The target is a DUF7674 family protein from Proteiniphilum. Its site is a mostly helical surface of leucines and isoleucines bordered by polar and charged residues.

Target sequence: MKPRLDQYFKRWIPEAYSYDITNKEIDKEVEDYKILHYLGWFCAKHFGELKASEILKMITSLYESEDLFIQNAIENEFLTVLTFNLGVDNLIEIIKTLPQDLQTVYIKVLLEITKEKKI

Starting 88-residue minibinder: MKIIKQILNQLRAAEAKAINIFLTALEKLKNKGDIDIISFFSGDEEAEGKLGDDDQALIKLLYRAYDTIKELRKLIKEVAKEIEEEEA

Co-folded model of the target and the binder:
């Protein structure tokens, strides 16, 4: 019941898990944040490609597991990085392709990032 | 139970319509081309200075749609919890 990012992504995106990890002391939760940051960037740069689409499906499944840490990491790292690296045409398209529950999350991230910056 | 599930379906349909209104307003802002949407939401002062009256109306619609989505999401969660408890 506790999702593991390496279970989902290590085989698919091994470059996100660089083997030059002298950061073996790094906290597992910090590692998860770094992986989600990389995946957000990857999905933006490779939008429309099969691998990026499959990552989006896996992120959706992870979010639906309702693990609070994973949900926060997806919002603060994956979706945020994805938003800042997409063009606006791709932003609208990607939101349209998401399941309804994740659409509402993405809209929240988009608008709440703006609110925080304006304060 | 059947009526409660019908209410959940109606709430999810209403939320989908609010999401569509949000995305339609966002697409209209993009098509007008007056501002860079992502720069605006990031707080870029140059983007804010380019807002016309029509842009401001669309932005107000975006936030009103978001408020509606938030309220519907609250109701959806409450109704879904009632269904879960009834079926337990």
């Amino acid at each position: 019941m506790k999702p593991r990012l390496d279970q989902y992504f290590k085989r698919w995106i091994p470059e996100a898990y660089s083997y030059d990890i002298t950061n073996k002391e790094i906290d597992k939760e910090v590692e998860d944040y770094k992986i989600l940051h990389y995946l957000g960037w990857f999905c933006a740069k490779h939008f429309g490609e099969l691998k990026a689409s499959e990552i989006l499906k896996m992120i959706t499944s992870l979010y639906e597991s309702e693990d609070l840490f994973i949900q926060n990491a997806i919002e603060n790292e994956f979706l945020t990085v994805l938003t800042f690296n997409l063009g606006v045409d791709n932003l609208i398209e990607i939101i349209k392709t998401l399941p309804q529950d994740l659409q509402t999350v993405y809209i929240k991230v988009l608008l709440e990032i703006t609110k925080e910056k304006k304060i | 139970m059947k009526i409660i599930k019908q209410i959940l379906n109606q709430l999810r349909a209403a939320e989908a319509k609010a999401i569509n209104i949000f995305l339609t307003a966002l697409e209209k802002l993009k098509n007008k081309g007056d501002i860079d949407i992502i720069s605006f939401f990031s707080g870029d002062e140059e983007a804010e200075g380019k807002l016309g009256d029509d842009d401001q109306a669309l932005i107000k619609l975006l936030y009103r749609a978001y408020d509606t989505i938030k309220e519907l999401r609250k109701l959806i969660k409450e109704v879904a919890k009632e269904i879960e408890e009834e079926e337990a």

All structures and binding outcomes here are computed rather than measured. Swaps are made in the binder, always on the best design so far, and carry forward only where stated.

## Design 1

D44E, I69A and A80K replace helix 4's Ile69, which rests on target Thr104, and two residues without steady contacts. Predicted binding moves upward from the start, and all three swaps carry forward. Ala69 only grazes Thr104, but Lys80 forms salt bridges with target Glu64 and Asp101, a plausible source of the gain.

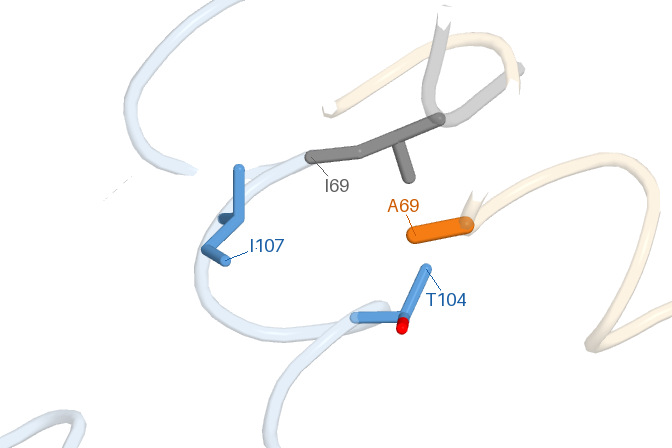
I69A beside target Thr104 and Ile107, with the old side chain gray, the new one orange and target residues blue. Each close-up shows one of several predicted models, with close polar atoms joined by dashes; a bond that most other predictions lack is treated as absent in the text.

## Design 2

S42A and E44D alter residues without steady contacts; Y66K replaces a helix 4 ring lying on target Ile107, Lys108 and Leu111. The predicted advantage goes to the best design so far. Lys66 keeps those neighbors and pairs with target Glu112, but this may not compensate for the lost aromatic surface.

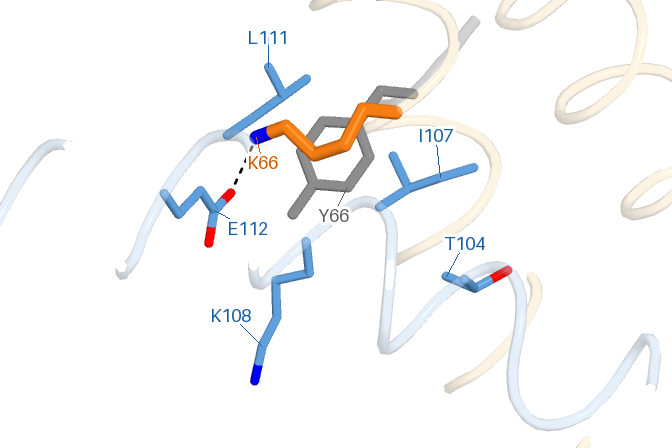
Y66K beside target Ile107, Lys108, Leu111 and Glu112.

## Design 3

A16M, I19T and F41A change residues that, respectively, graze target Gln100, meet Gln103 and Ile107, and rest on Leu91 and Leu110. Computationally, binding compares unfavorably with the best design so far. Binder Thr19 and Ala41 make only glancing contacts, suggesting lost hydrophobic packing on helices 1 and 2.

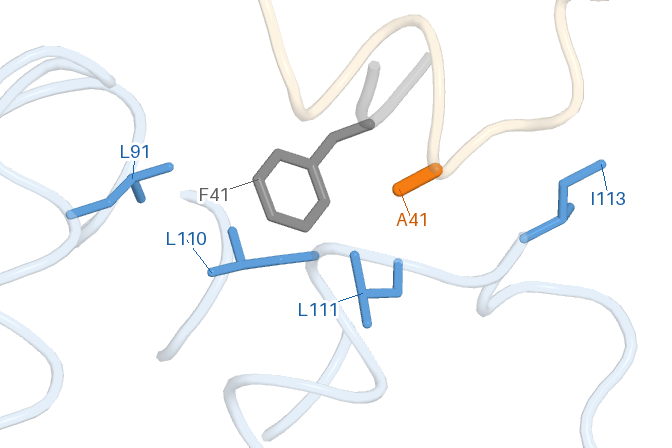
F41A beside target Leu91, Leu110 and Leu111.

## Design 4

R12H, E15K and F41I replace the binder's partners for target Gln100 and Asp101, Gln100 and Thr104, and Leu91 and Leu110. This binder is expected to bind far less tightly than the best design so far. It cannot be placed reliably, so disruption of helix 1's polar bonds is only a possible cause.

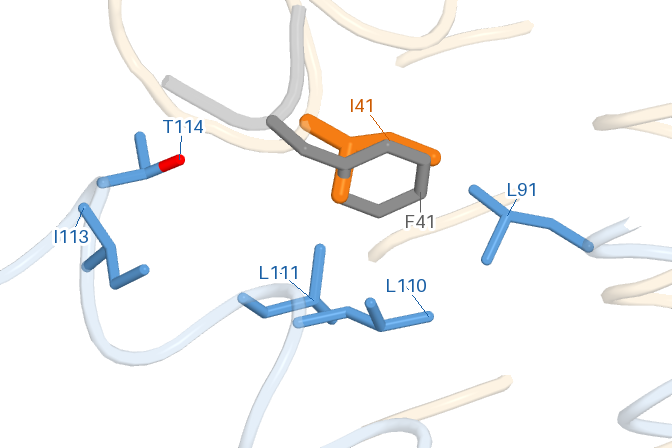
F41I beside target Leu91, Leu110 and Leu111.

## Design 5

E15S replaces a glutamate hydrogen-bonded to target Gln100 and Thr104, S42D an unengaged serine, and L62M a leucine against target Leu111. The modelled variant greatly underperforms the best design so far. Those contacts fade, and binder Arg73 loses its salt bridge to target Asp101, suggesting a weakened polar network.

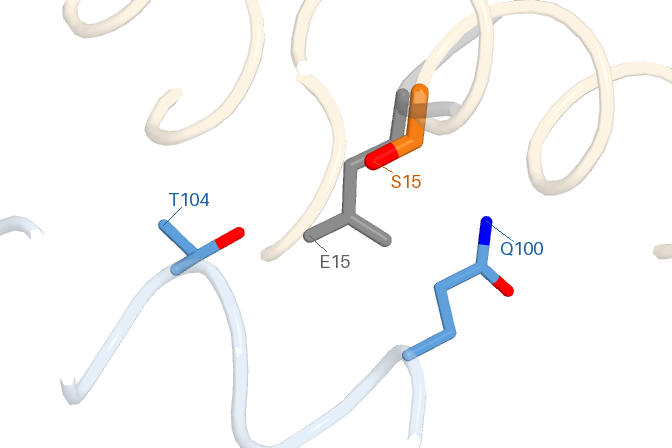
E15S beside target Gln100 and Thr104.

## Design 6

L23D, K30I and F41A replace a leucine against target Ile92, Ile95 and Lys96, a lysine grazing Asp89 and Ile92, and the ring on Leu91 and Leu110. Predicted binding falls far below the best design so far. No dependable pose emerges; a charge among isoleucines and a missing ring could both be costly.

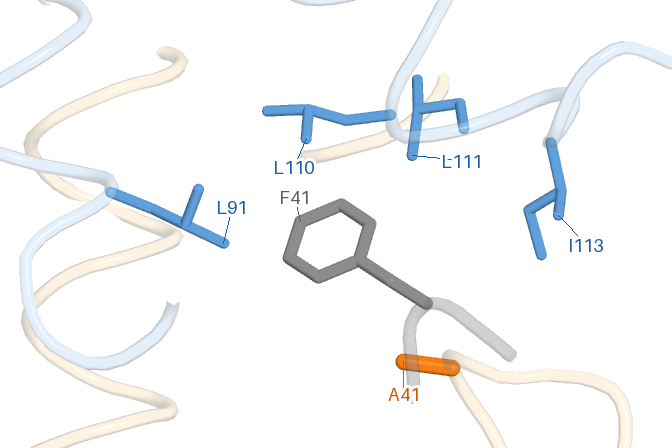
F41A laid onto the earlier design's pose, beside target Leu91 and Leu110.

## Design 7

R12K, E27N and Y66K change the partners of target Gln100 and Asp101, of Ile92, and of Ile107, Lys108 and Leu111. The best design so far holds a large predicted advantage. The variant's placement is uncertain, so contacts cannot explain the loss.

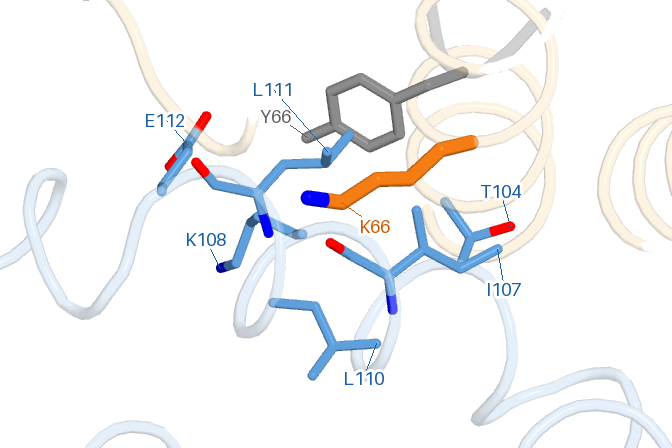
Y66K laid onto the earlier design's pose, beside target Ile107, Lys108 and Leu111.

## Design 8

R73Y, K77R and K81R lie on helix 4, where Arg73 pairs with target Asp101, Lys77 brushes target Glu66 and Lys81 has no steady partner. Computed binding compares favorably with the best design so far, and all three swaps carry forward.

Binder Tyr73 lies against target Thr104 and Val105. Binder Arg77 forms salt bridges with target Glu64 and Glu66 and a hydrogen bond to the Glu64 backbone, while binder Arg81 also pairs with Glu66. Arginine's broad charged tip probably suits this acidic patch, although no swap is tested alone.

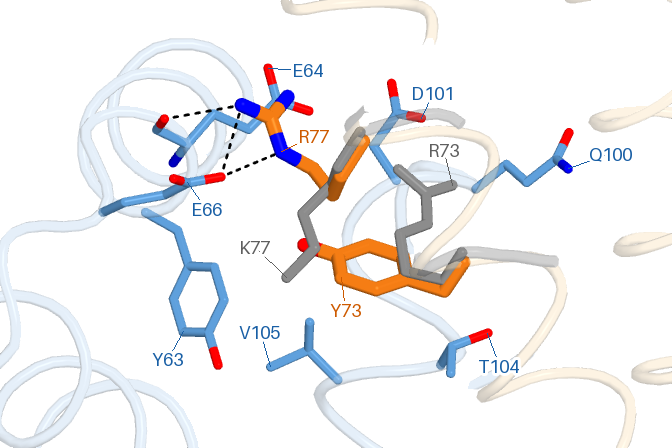
R73Y and K77R beside target Glu64, Glu66, Asp101, Thr104 and Val105.

## Design 9

F22I, K30G and E48R replace a ring on target Ile107 and Leu111, a lysine bonded to the Asp89 backbone, and a glutamate near Lys118. Binding is expected to be weaker than in the best design so far. Binder Ile22 retains only Ile107 and the other two lack steady contacts, which may explain the decline.

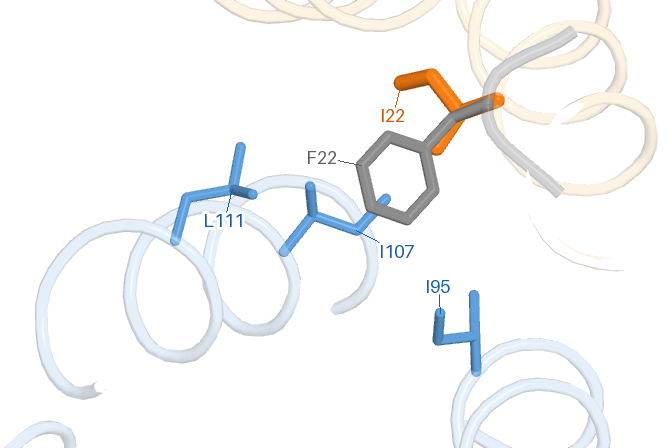
F22I beside target Ile95, Ile107 and Leu111.

## Design 10

A16G, F40V and K60A change an alanine skimming target Gln100, a phenylalanine against target Thr114, and an unengaged lysine. The variant roughly matches the best design so far in predicted binding and is not kept. Binder Val40 loses Thr114, but neighboring Phe41 picks it up, perhaps compensating.

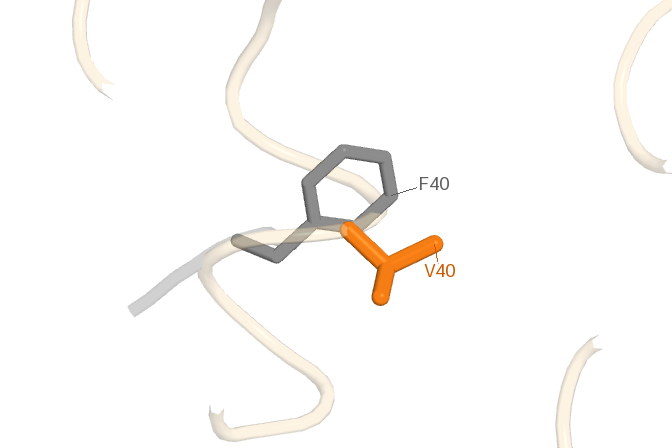
F40V, with the old binder laid onto the new pose and no target residue close enough to draw.

## Design 11

R12K, Y73H and R77K alter the partners of target Gln100 and Asp101, Thr104 and Val105, and Glu64 and Glu66. Modelled binding moves downward from the best design so far. The lysines miss the arginines' salt bridges to Asp101 and Glu64, and binder His73 misses Val105; each loss may contribute.

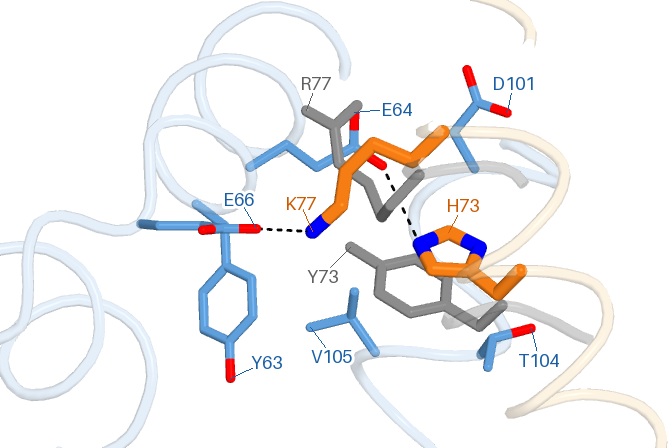
Y73H and R77K beside target Glu64, Glu66, Thr104 and Val105.

## Design 12

A16I, E27T and Y66H replace residues that graze target Gln100, lean on Ile92, and cover Ile107, Lys108 and Leu111. The prediction strongly favors the best design so far. With no trustworthy pose, the smaller, more polar ring at binder position 66 is only one suspect.

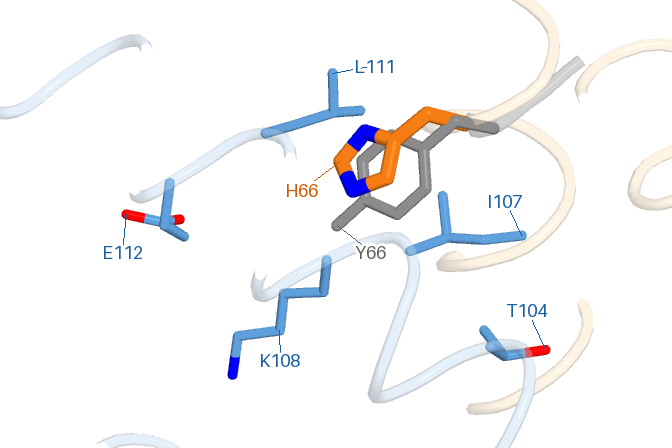
Y66H beside target Ile107, Lys108 and Leu111.

## Design 13

E15T, L26Y and E48Q change residues that bond to target Gln100 and Thr104, rest on Ile92, and brush Lys118. Computationally, binding compares very unfavorably with the best design so far. The pose is unresolved, though lost hydrogen bonds or crowding by the tyrosine are conceivable causes.

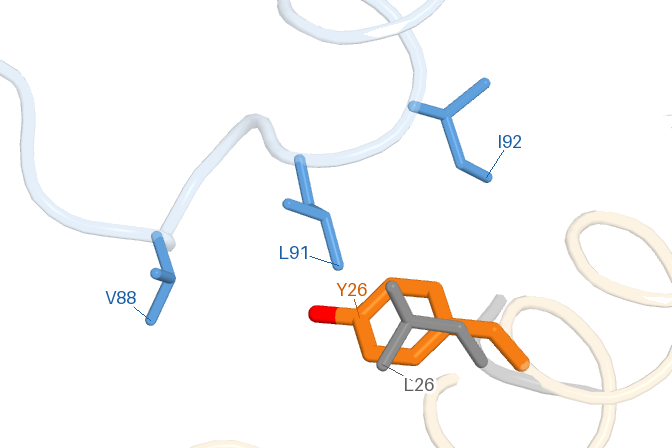
L26Y beside target Val88, Leu91 and Ile92.

## Design 14

A69L and K70V replace residues lightly touching target Thr104; Y73R removes the ring on Thr104 and Val105. This binder is predicted to bind less tightly than the best design so far. Its Leu69 reaches target Thr104 and Ile107, its Arg73 lacks the Val105 contact, and the pose shifts, possibly to accommodate the leucine.

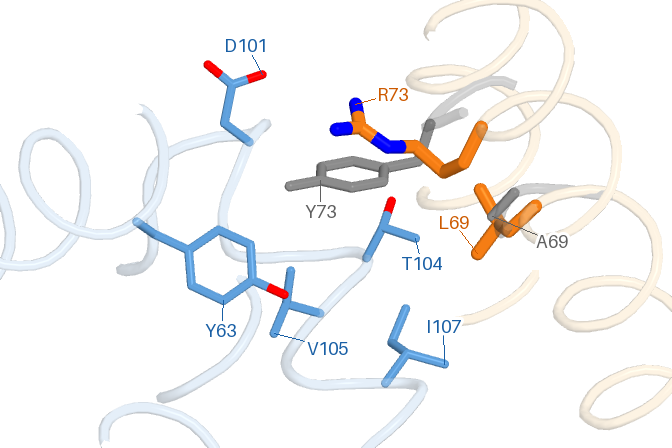
Y73R and A69L beside target Thr104, Val105 and Ile107.

## Design 15

F22P and F41Y alter rings that together cover target Leu91, Ile107, Leu110 and Leu111; K80L removes the lysine bridging target Glu64 and Asp101. Predicted binding drops steeply from the best design so far. No reliable complex results; proline may distort helix 1, and leucine cannot form salt bridges.

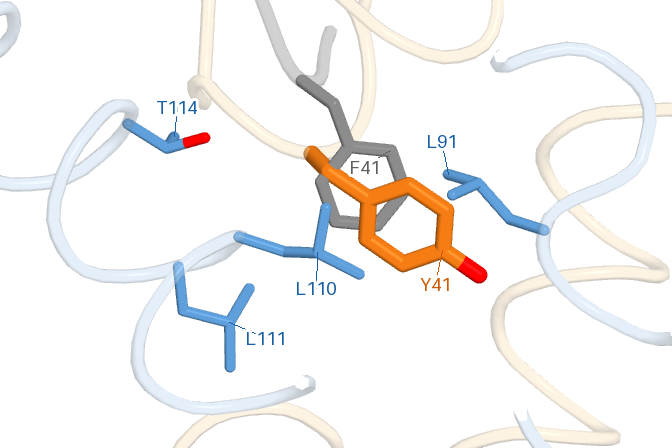
F41Y laid onto the earlier design's pose, beside target Leu91, Leu110 and Leu111.

## Design 16

E27V, F41L and L62W change the partners of target Ile92, of Leu91, Leu110 and Leu111, and of Leu111 alone. The computed advantage lies with the best design so far, by a wide margin. Binder Val27 and Trp62 keep their partners, while Leu41 trades target Leu91 and Leu110 for Thr114, perhaps leaving that hydrophobic patch underfilled.

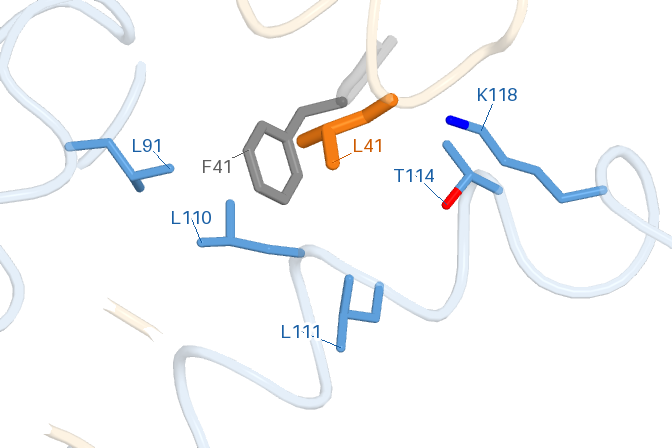
F41L beside target Leu91, Leu110, Leu111 and Thr114.

## Design 17

I38F, Y66K and R77K replace residues against target Val88 and Asp89, against Ile107, Lys108 and Leu111, and paired with Glu64 and Glu66. Modelled binding compares unfavorably with the best design so far. Binder Lys66 again pairs with target Glu112, apparently too little to offset the missing tyrosine ring, Phe38's loss of target Asp89 and Lys77's loss of target Glu64.

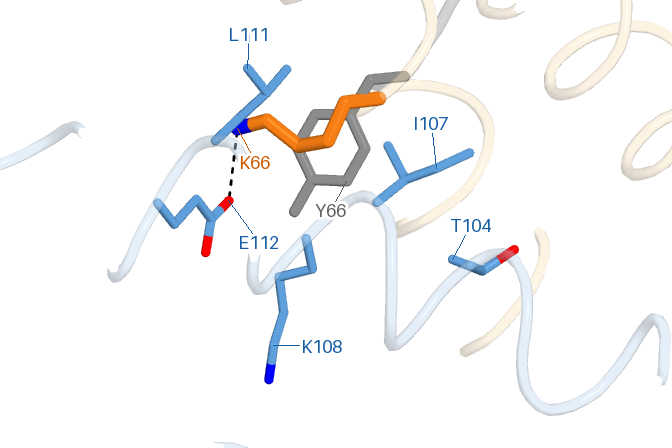
Y66K beside target Ile107, Leu111 and Glu112.

## Design 18

E48L, Y73K and R77K change residues that skim target Lys118, cover Thr104 and Val105, and bridge Glu64 and Glu66. Binding is expected to be looser than in the best design so far. The new lysines miss Val105 and Glu64, and binder Lys80 loses target Asp101, probably weakening helix 4's hold.

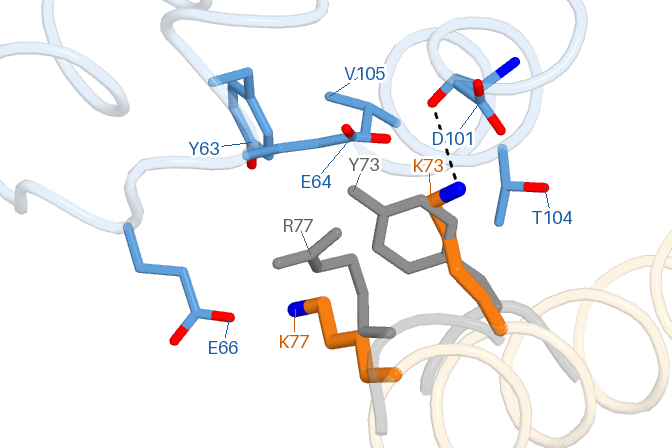
Y73K and R77K beside target Glu64, Glu66, Asp101 and Thr104.

## Design 19

R12K, F22L and Y73M replace the partners of target Gln100 and Asp101, Ile107 and Leu111, and Thr104 and Val105. In prediction, the variant greatly underperforms the best design so far. Binder Lys12 loses the salt bridge, Leu22 merely grazes target Ile107, and Met73 keeps only target Thr104, losses that plausibly add up.

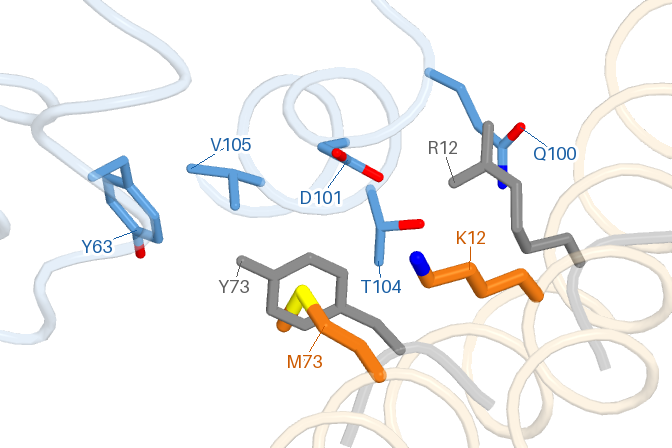
Y73M and R12K beside target Gln100, Asp101, Thr104 and Val105.

## What the predictions favor

Design 8 is the overall best, carrying D44E, I69A, R73Y, K77R, A80K and K81R. It has a confidently modelled interface and better predicted binding than the start.

Final sequence: MKIIKQILNQLRAAEAKAINIFLTALEKLKNKGDIDIISFFSGEEEAEGKLGDDDQALIKLLYRAYDTAKELYKLIREVKREIEEEEA

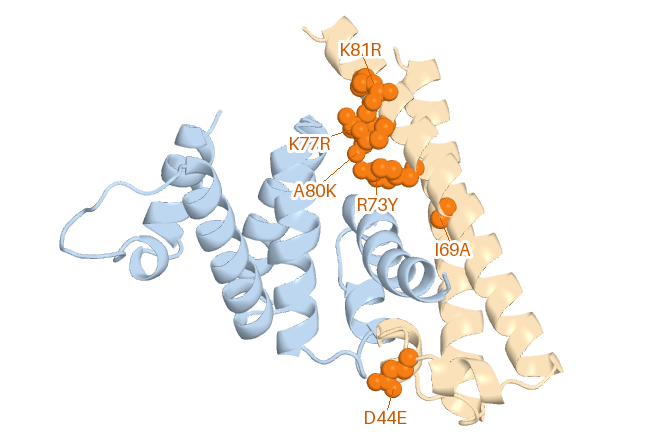
The final complex, with the target pale blue, the binder pale orange and side chains that differ from the start as orange spheres.

The predictions favor a hydrophobic center with aromatic side chains: binder Phe22 and Tyr66 on target Ile107 and Leu111, and binder Phe41 on target Leu91, Leu110 and Leu111. Alongside, binder Leu23 and Leu26 cover target Ile92. Binder Tyr73 spans target Thr104 and Val105, with a small alanine at binder position 69.

At the polar edge, they favor binder Arg12 against target Asp101 and binder Glu15 hydrogen-bonded to target Gln100 and Thr104. Binder Arg77, Lys80 and Arg81 supply positive charge to the target's acidic Glu64, Glu66 and Asp101.

Because swaps come in groups, individual contributions remain inferences. The predictions nonetheless argue against replacing the binder's rings at 22, 41, 66 or 73, substituting lysine for Arg12 or Arg77, or putting charge at 23 or proline in helix 1. Binder positions 40 and 60 appear more tolerant.